Designing a minibinder for ribosomal RNA large subunit methyltransferase H

The target is ribosomal RNA large subunit methyltransferase H from Alphaproteobacteria, possibly one domain of it.

Target sequence: MNLTLAAIGRLKSQEPEHILTLDWMGRADAMGKPLGFKSVRLMEVDPRLREPDRDKEAAALLAAIEPGSFIIALDERGDTPGSVRFANRLAALRDQGTRQVVLVIGGPDGHGEALKRAAHQSLAFGSWTWPHKLVRAMAAEQIYRAIAILSGTPYHRV

Starting binder sequence: SDLSLSEIFVNILIDYRKAEKKKGNILTYSEAFEAIAEKLKENGYDELEIFLAKAIAKFLDSQE

A model of the two together, with the target as the first chain:
Amino acid sequence: MNLTLAAIGRLKSQEPEHILTLDWMGRADAMGKPLGFKSVRLMEVDPRLREPDRDKEAAALLAAIEPGSFIIALDERGDTPGSVRFANRLAALRDQGTRQVVLVIGGPDGHGEALKRAAHQSLAFGSWTWPHKLVRAMAAEQIYRAIAILSGTPYHRV
Amino acid sequence: SDLSLSEIFVNILIDYRKAEKKKGNILTYSEAFEAIAEKLKENGYDELEIFLAKAIAKFLDSQE
């Protein structure tokens, strides 16, 4: 199963949030291969807007996502499963023969309606409204943590 | 505990600030992070996890 973190906007290579994201995604990719996760990658989508427009952002995200992908929207109204339940959801999708799962981070104004309608699930990361750049790094950590749980690696702390 | 790493670090930073306030020490979240960073390493958090804790402390300071 392919696992993609899709995000609106490009970060520069020196930004701490980008360094964190790439390192956790790289660890998750390496660890996930023997577990049936063929790839774990970041996809940055830059619609090149003068100002935020969640409908144009949603259209750009959906155009970049492979048709038939299982879409999980990162949204403050989303479900908060915890790390073990999130790991088990990914394993269930893998075992069902899902080809690709895409976790989607919208722009600063959240998701447009087209993305919300296309999403199969929604997730949130706790009760805090995180800075948009930091949400990407947190999502990458959650992905790595889920893969580590499925591997039995002691990374996951209780 | 099913807490995310971010939730774990928020709780650690809040609890440390509260404990120091009871001693008469008023800290920023960034000051609390610097005080516990070495203890985080000793407890087995790696450099990336500690970097996330620092970023969280800066964010929490911006909310005050």

All structures and outcomes here are computed predictions, untested by experiment.

Trial 1. What do the binder mutations S6W, G44W and F59Y do together? S6 touches target M138, the backbone of G44 hydrogen-bonds to target R157, and F59 rests on target W130 and P131. Result: The variant ranks lower, so the starting design remains the baseline. No reliable pose emerges. Either tryptophan may be too bulky, but the effects cannot be separated.

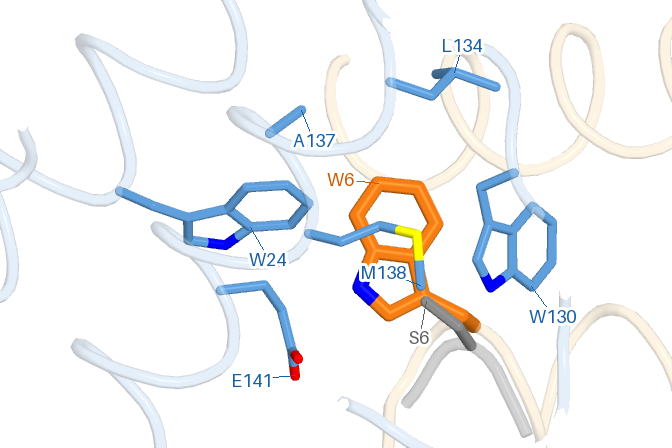
S6W near target W130, L134 and M138, with the old side chain gray, the new one orange and target residues blue. Throughout, dashed lines are the polar contacts of just the one model drawn; the discussion ignores those that don't recur across predictions.

Trial 2. How does the binder respond to N43G, Y45R and L60F? N43 has no steady partner, Y45 lies against target R157, and L60 meets target W128. Result: The set is predicted to be harmless, but the baseline stays. F60 reaches target W130 as well as W128, R45 only grazes target R157 and V158, and G43 remains unengaged. Gains and losses may cancel.

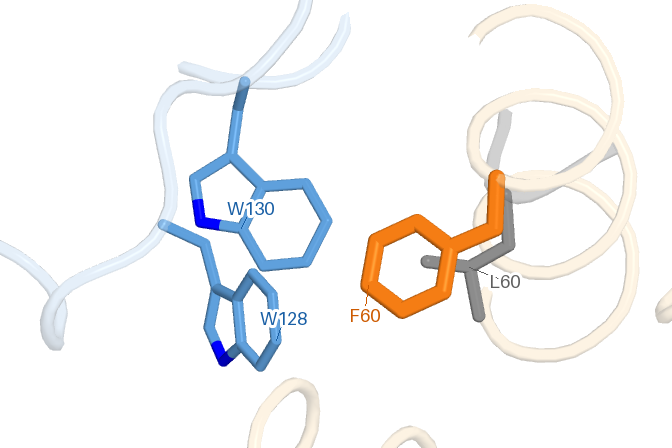
L60F beside target W128 and W130.

Trial 3. What happens with S6A alone, where the first helix meets target M138? Result: The modelled interaction gets stronger, and S6A enters the baseline. A6 still touches M138, while binder S4 gains target Q142 and the backbone of binder L5 hydrogen-bonds to target E141. Alanine probably suits this nonpolar spot better than serine, and it also favors helix formation.

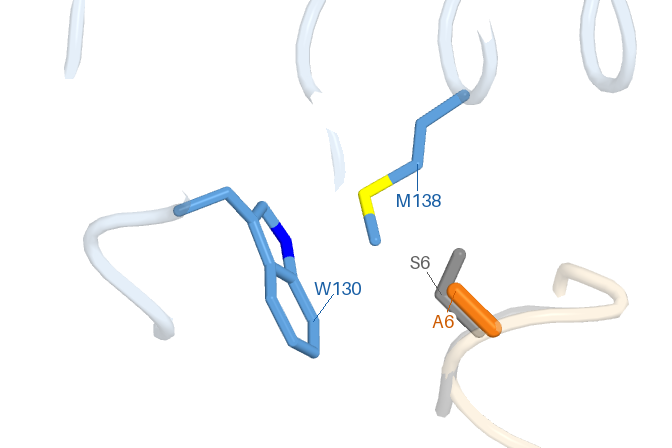
S6A beside target W130 and M138.

Trial 4. What follows from D2Y with Y45V? Loop residue D2 hydrogen-bonds to target S83 and V84, and Y45 now touches target H156. Result: The variant is much less likely to bind, by the model, and is dropped. It has no dependable pose. Losing the aspartate may unfasten the binder's N-terminus, though Y45V could contribute.

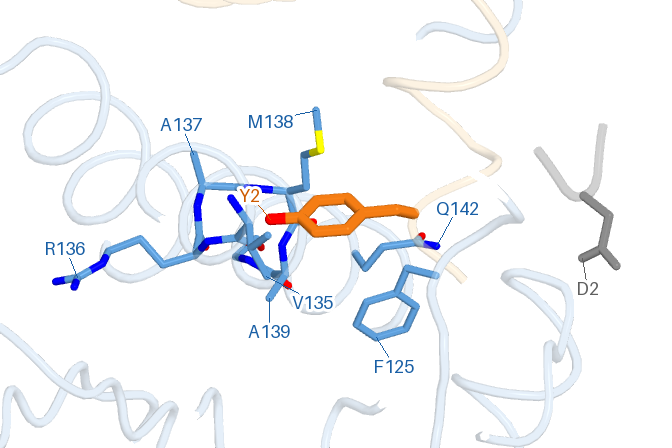
D2Y near target F125, M138 and Q142, with the variant laid onto the earlier design's pose.

Trial 5. How do L5I and I8M fare in the first helix? L5 contacts target W24 and E141, and I8 contacts target V158. Result: The pair is predicted to be harmful and is discarded. I5 keeps only its packing against E141, and M8 finds no lasting partner. Side-chain shape seems to matter, since both replacements are still hydrophobic.

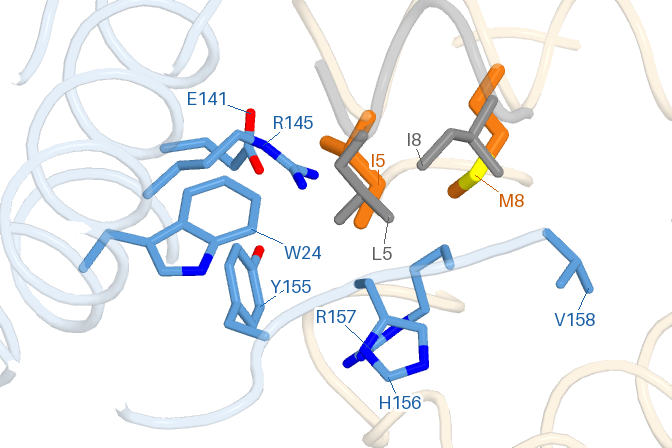
L5I and I8M near target W24, E141 and V158.

Trial 6. What is the effect of L5S with L48D? L5 sits against target W24 and E141, while L48, in the third helix, covers target I19, L20 and D23. Result: The ranking hardly moves, and neither mutation is kept. S5 hydrogen-bonds to target E141 and R145. D48 forms a salt bridge with target R27 but lies near the like-charged D23. The new polar bonds may just offset that repulsion and the lost leucines.

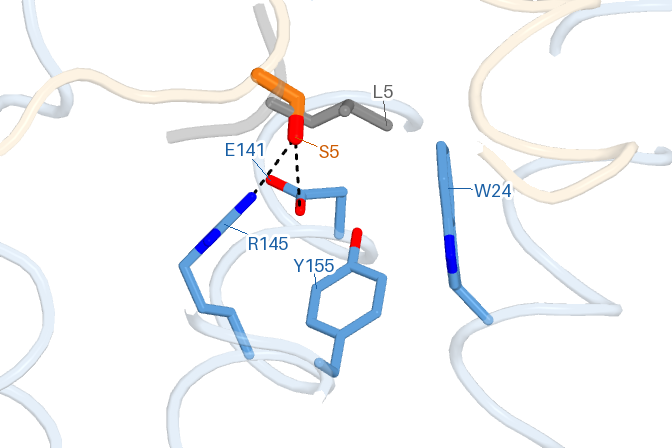
L5S beside target W24, E141 and R145.

Trial 7. What if L5S comes with D2K and Y45L? The original residues touch target W24 and E141 (L5), G82 to V84 (D2) and H156 (Y45). Result: A much weaker binder is expected, so the baseline holds. The model cannot place it reliably. Since L5S was tolerated in trial 6, suspicion falls on the charge reversal at position 2 or the lost ring at 45.

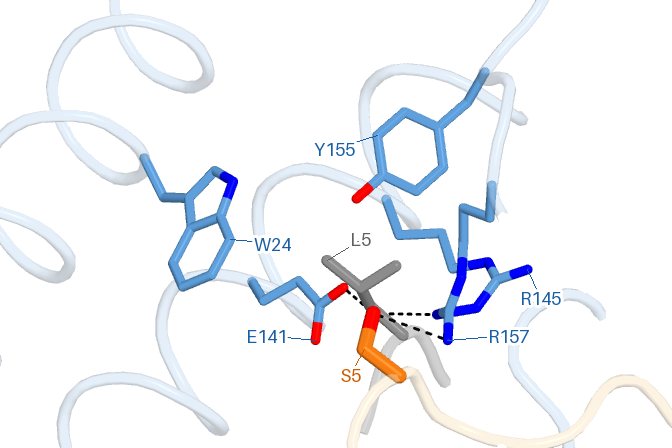
L5S near target W24, E141 and R145.

Trial 8. What comes of I8F and I12V? I8 touches target V158, whereas I12 has no regular contact. Result: This variant ranks lower and is set aside. Neither new residue engages the target steadily, and binder D2 loses hydrogen bonds to target S83 and V84. The changes may disturb how the first helix sits.

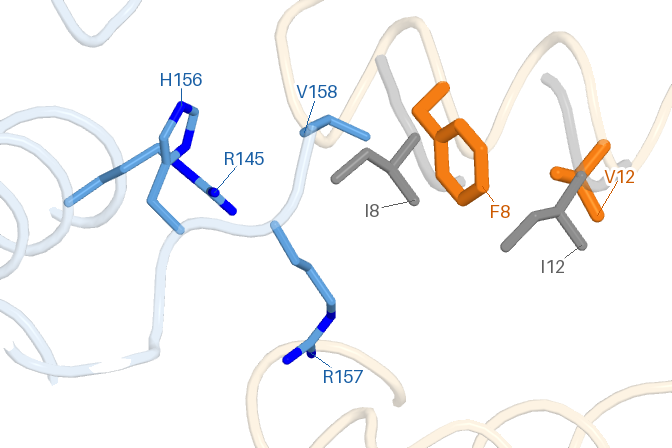
I8F and I12V near target H156, R157 and V158.

Trial 9. What about I8L and Y45F, which alter the partners of target V158 and H156, respectively? Result: The modelled interaction gets weaker, leaving the baseline unchanged. L8 keeps V158 and F45 meets target R157. Binder D2 trades backbone-directed hydrogen bonds for another to target S83. These contacts do not clearly explain the decline.

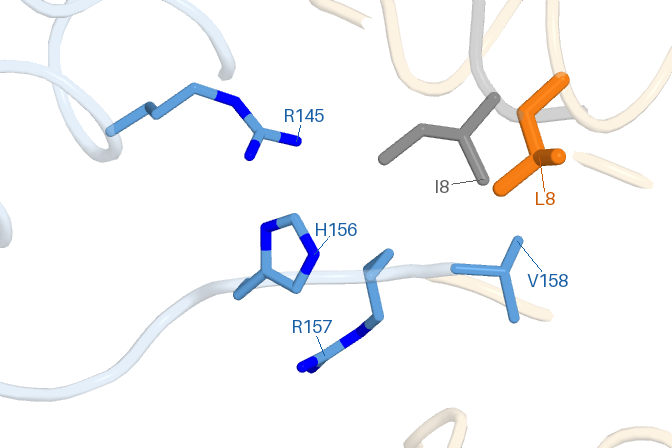
I8L near target H156, R157 and V158.

Trial 10. What do D2E, F51S and L52F do together? D2 holds the target's G82 to V84 stretch, F51 lies on target P16 and L20, and L52 touches target W24. Result: The variant is expected to be a much stronger binder and becomes the baseline. The pose shifts. F52 spans target L20, W24, L134 and M138, E2 hydrogen-bonds to target S83 and its backbone, and S51 merely brushes L20. The ring plausibly fills a hydrophobic hollow, though no mutation can be credited alone.

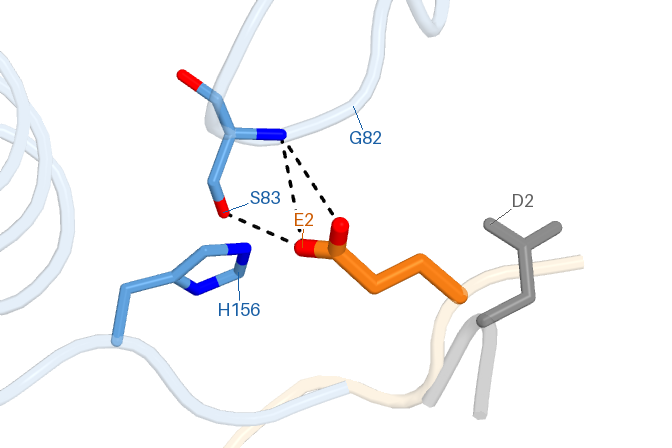
D2E beside target G82, S83 and H156, with the old binder laid onto the new pose.

Trial 11. How does the new baseline take D46V and L48E? D46 forms a salt bridge with target R27, and L48 lies across target D23, W24 and R27. Result: The pair is predicted to be very harmful and is rejected. No trustworthy pose remains. Removing the salt bridge while placing an acid near D23 may be too costly, although L48D with L5S was tolerated earlier.

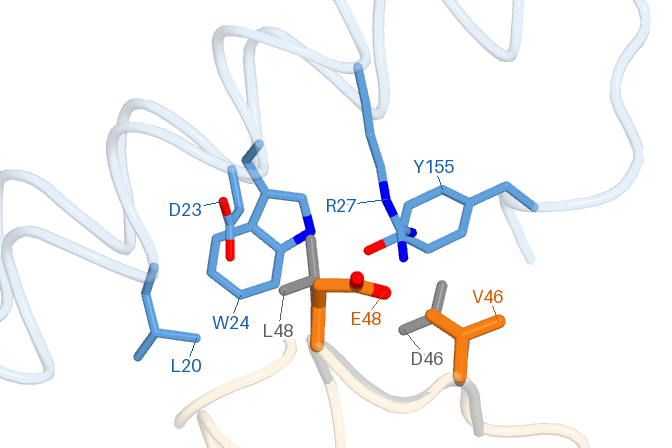
L48E and D46V near target D23, W24 and R27, with the variant laid onto the earlier design's pose.

Trial 12. What happens with L5E, L48E and E49M? L5 touches target W24 and E141, L48 touches target D23, W24 and R27, and E49 touches target Y155. Result: The design ranks far lower, and the baseline stands. Its placement is uncertain. Both new glutamates replace leucines next to target acids, so repulsion and lost packing are plausible causes.

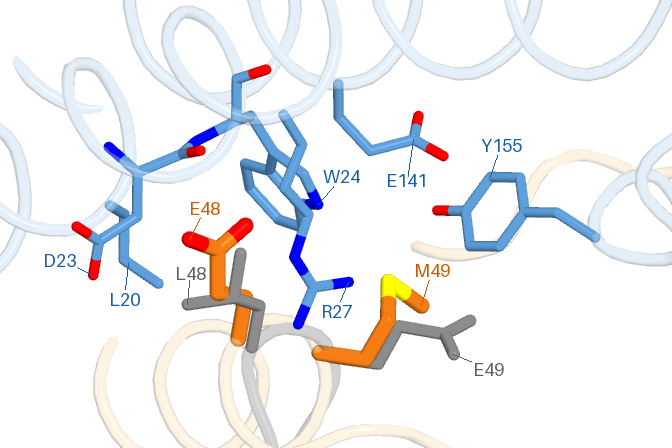
L48E and E49M near target D23, W24 and Y155, with the variant laid onto the earlier design's pose.

Trial 13. What is the outcome of D46E, E49M and F52G? D46 pairs with target R27, E49 meets target Y155, and F52 contacts target L20, W24, L134 and M138. Result: By the model, binding is far less likely, and none is retained. No clear pose is found. Glycine probably empties the hollow and loosens the helix, but the other mutations may share the blame.

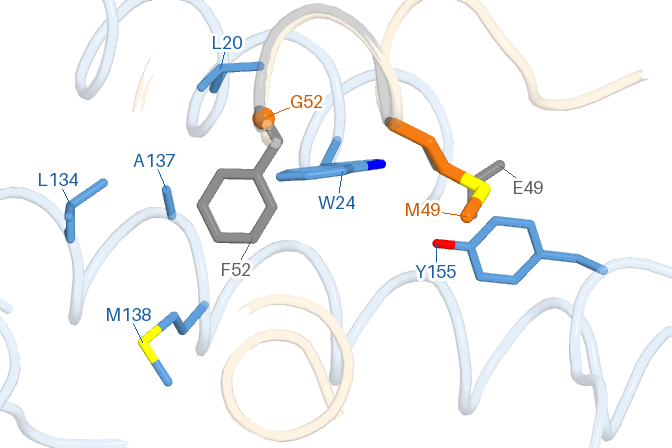
F52G and E49M near target W24, M138 and Y155, with the variant laid onto the earlier design's pose.

Trial 14. What does E2K do by itself? E2 rests on target G82 and hydrogen-bonds to target S83. Result: The modelled interaction gets much weaker, so E2 stays. K2 has no steady contact. Lysine's side chain cannot accept hydrogen bonds as a carboxylate does, which likely explains the loss and fits trial 7.

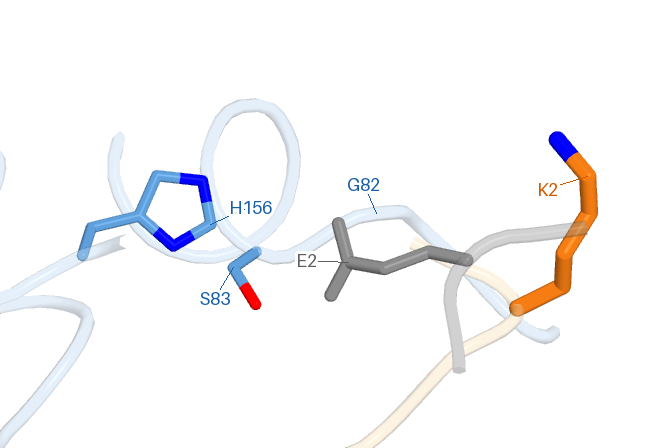
E2K beside target G82, S83 and H156.

Trial 15. How does A6M fare, given that A6 touches target W130 and M138? Result: The mutation is predicted to be harmful and is not adopted. M6 adds target L134, but binder E49 loses target Y155. A larger side chain may prop the partners apart, consistent with trial 1. An added contact need not mean a better fit.

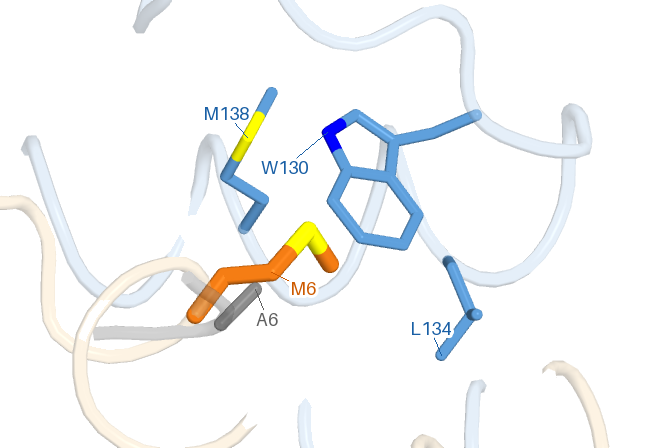
A6M beside target W130, L134 and M138.

Trial 16. What follows from S4T and F59Y? S4 only skims target M138, while F59 rests on target W130, P131 and L134. Result: The variant ranks higher, and both mutations join the baseline. T4 packs against target F125, Y59 keeps the same partners, and binder F52 gains target A137. Threonine's extra methyl may help, though neither mutation is tested alone.

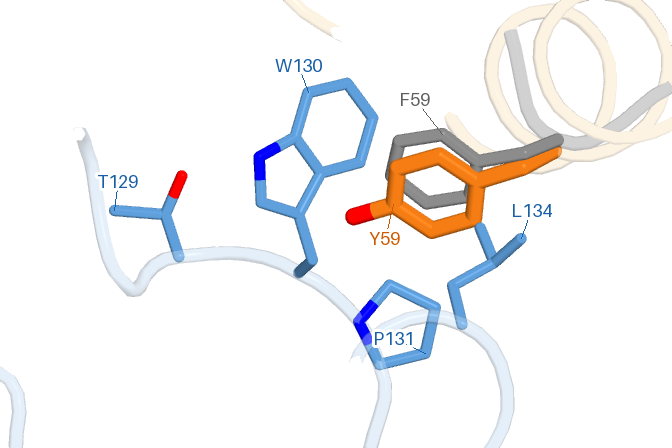
F59Y beside target T129, W130, P131 and L134.

Trial 17. What do E2D and E47A do? E2 hydrogen-bonds to target S83, and E47 forms a salt bridge with target R27. Result: The model expects a weaker binder, so the baseline is kept. D2 touches only target G82, A47 has no steady partner, and binder E49 loses a salt bridge with target R157. Aspartate reached S83 before the pose shifted but may now be too short, and the lost bridges could matter equally.

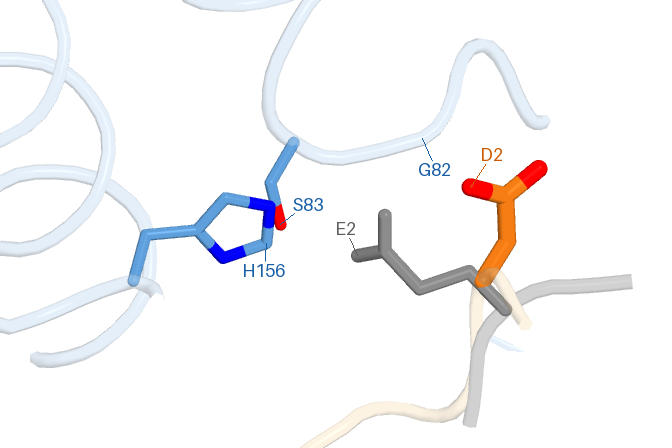
E2D beside target G82, S83 and H156.

The best design comes from trial 16. It carries D2E, S4T, S6A, F51S, L52F and F59Y, ranks far higher than the start, and has a confidently predicted interface.

Final binder sequence: SELTLAEIFVNILIDYRKAEKKKGNILTYSEAFEAIAEKLKENGYDELEISFAKAIAKYLDSQE

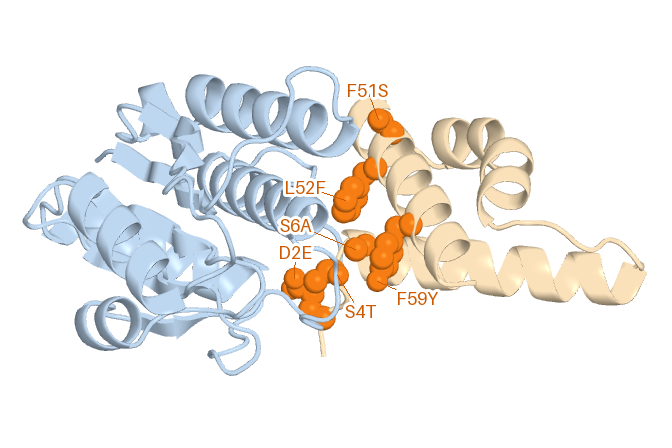
The final complex, with the target pale blue, the binder pale orange and side chains that differ from the start as orange spheres.

The predictions favor a hydrophobic center with acidic edges. They support phenylalanine at binder position 52 against target L20, W24, A137 and M138, flanked by leucines at 5 and 48, and an aromatic ring at 59 on target W130 and P131. Position 6 does best with a small, nonpolar alanine, and threonine at 4 suits target F125. At the edges, they favor glutamate at 2 for target S83, acids at 46 and 47 for target R27, and glutamate at 49 for target R157.

The clearest things to avoid are lysine at 2 and bulk at 6. Variants with glycine at 52, glutamate at 5 or 48, or a replacement for I8 also rank lower, though always alongside other mutations.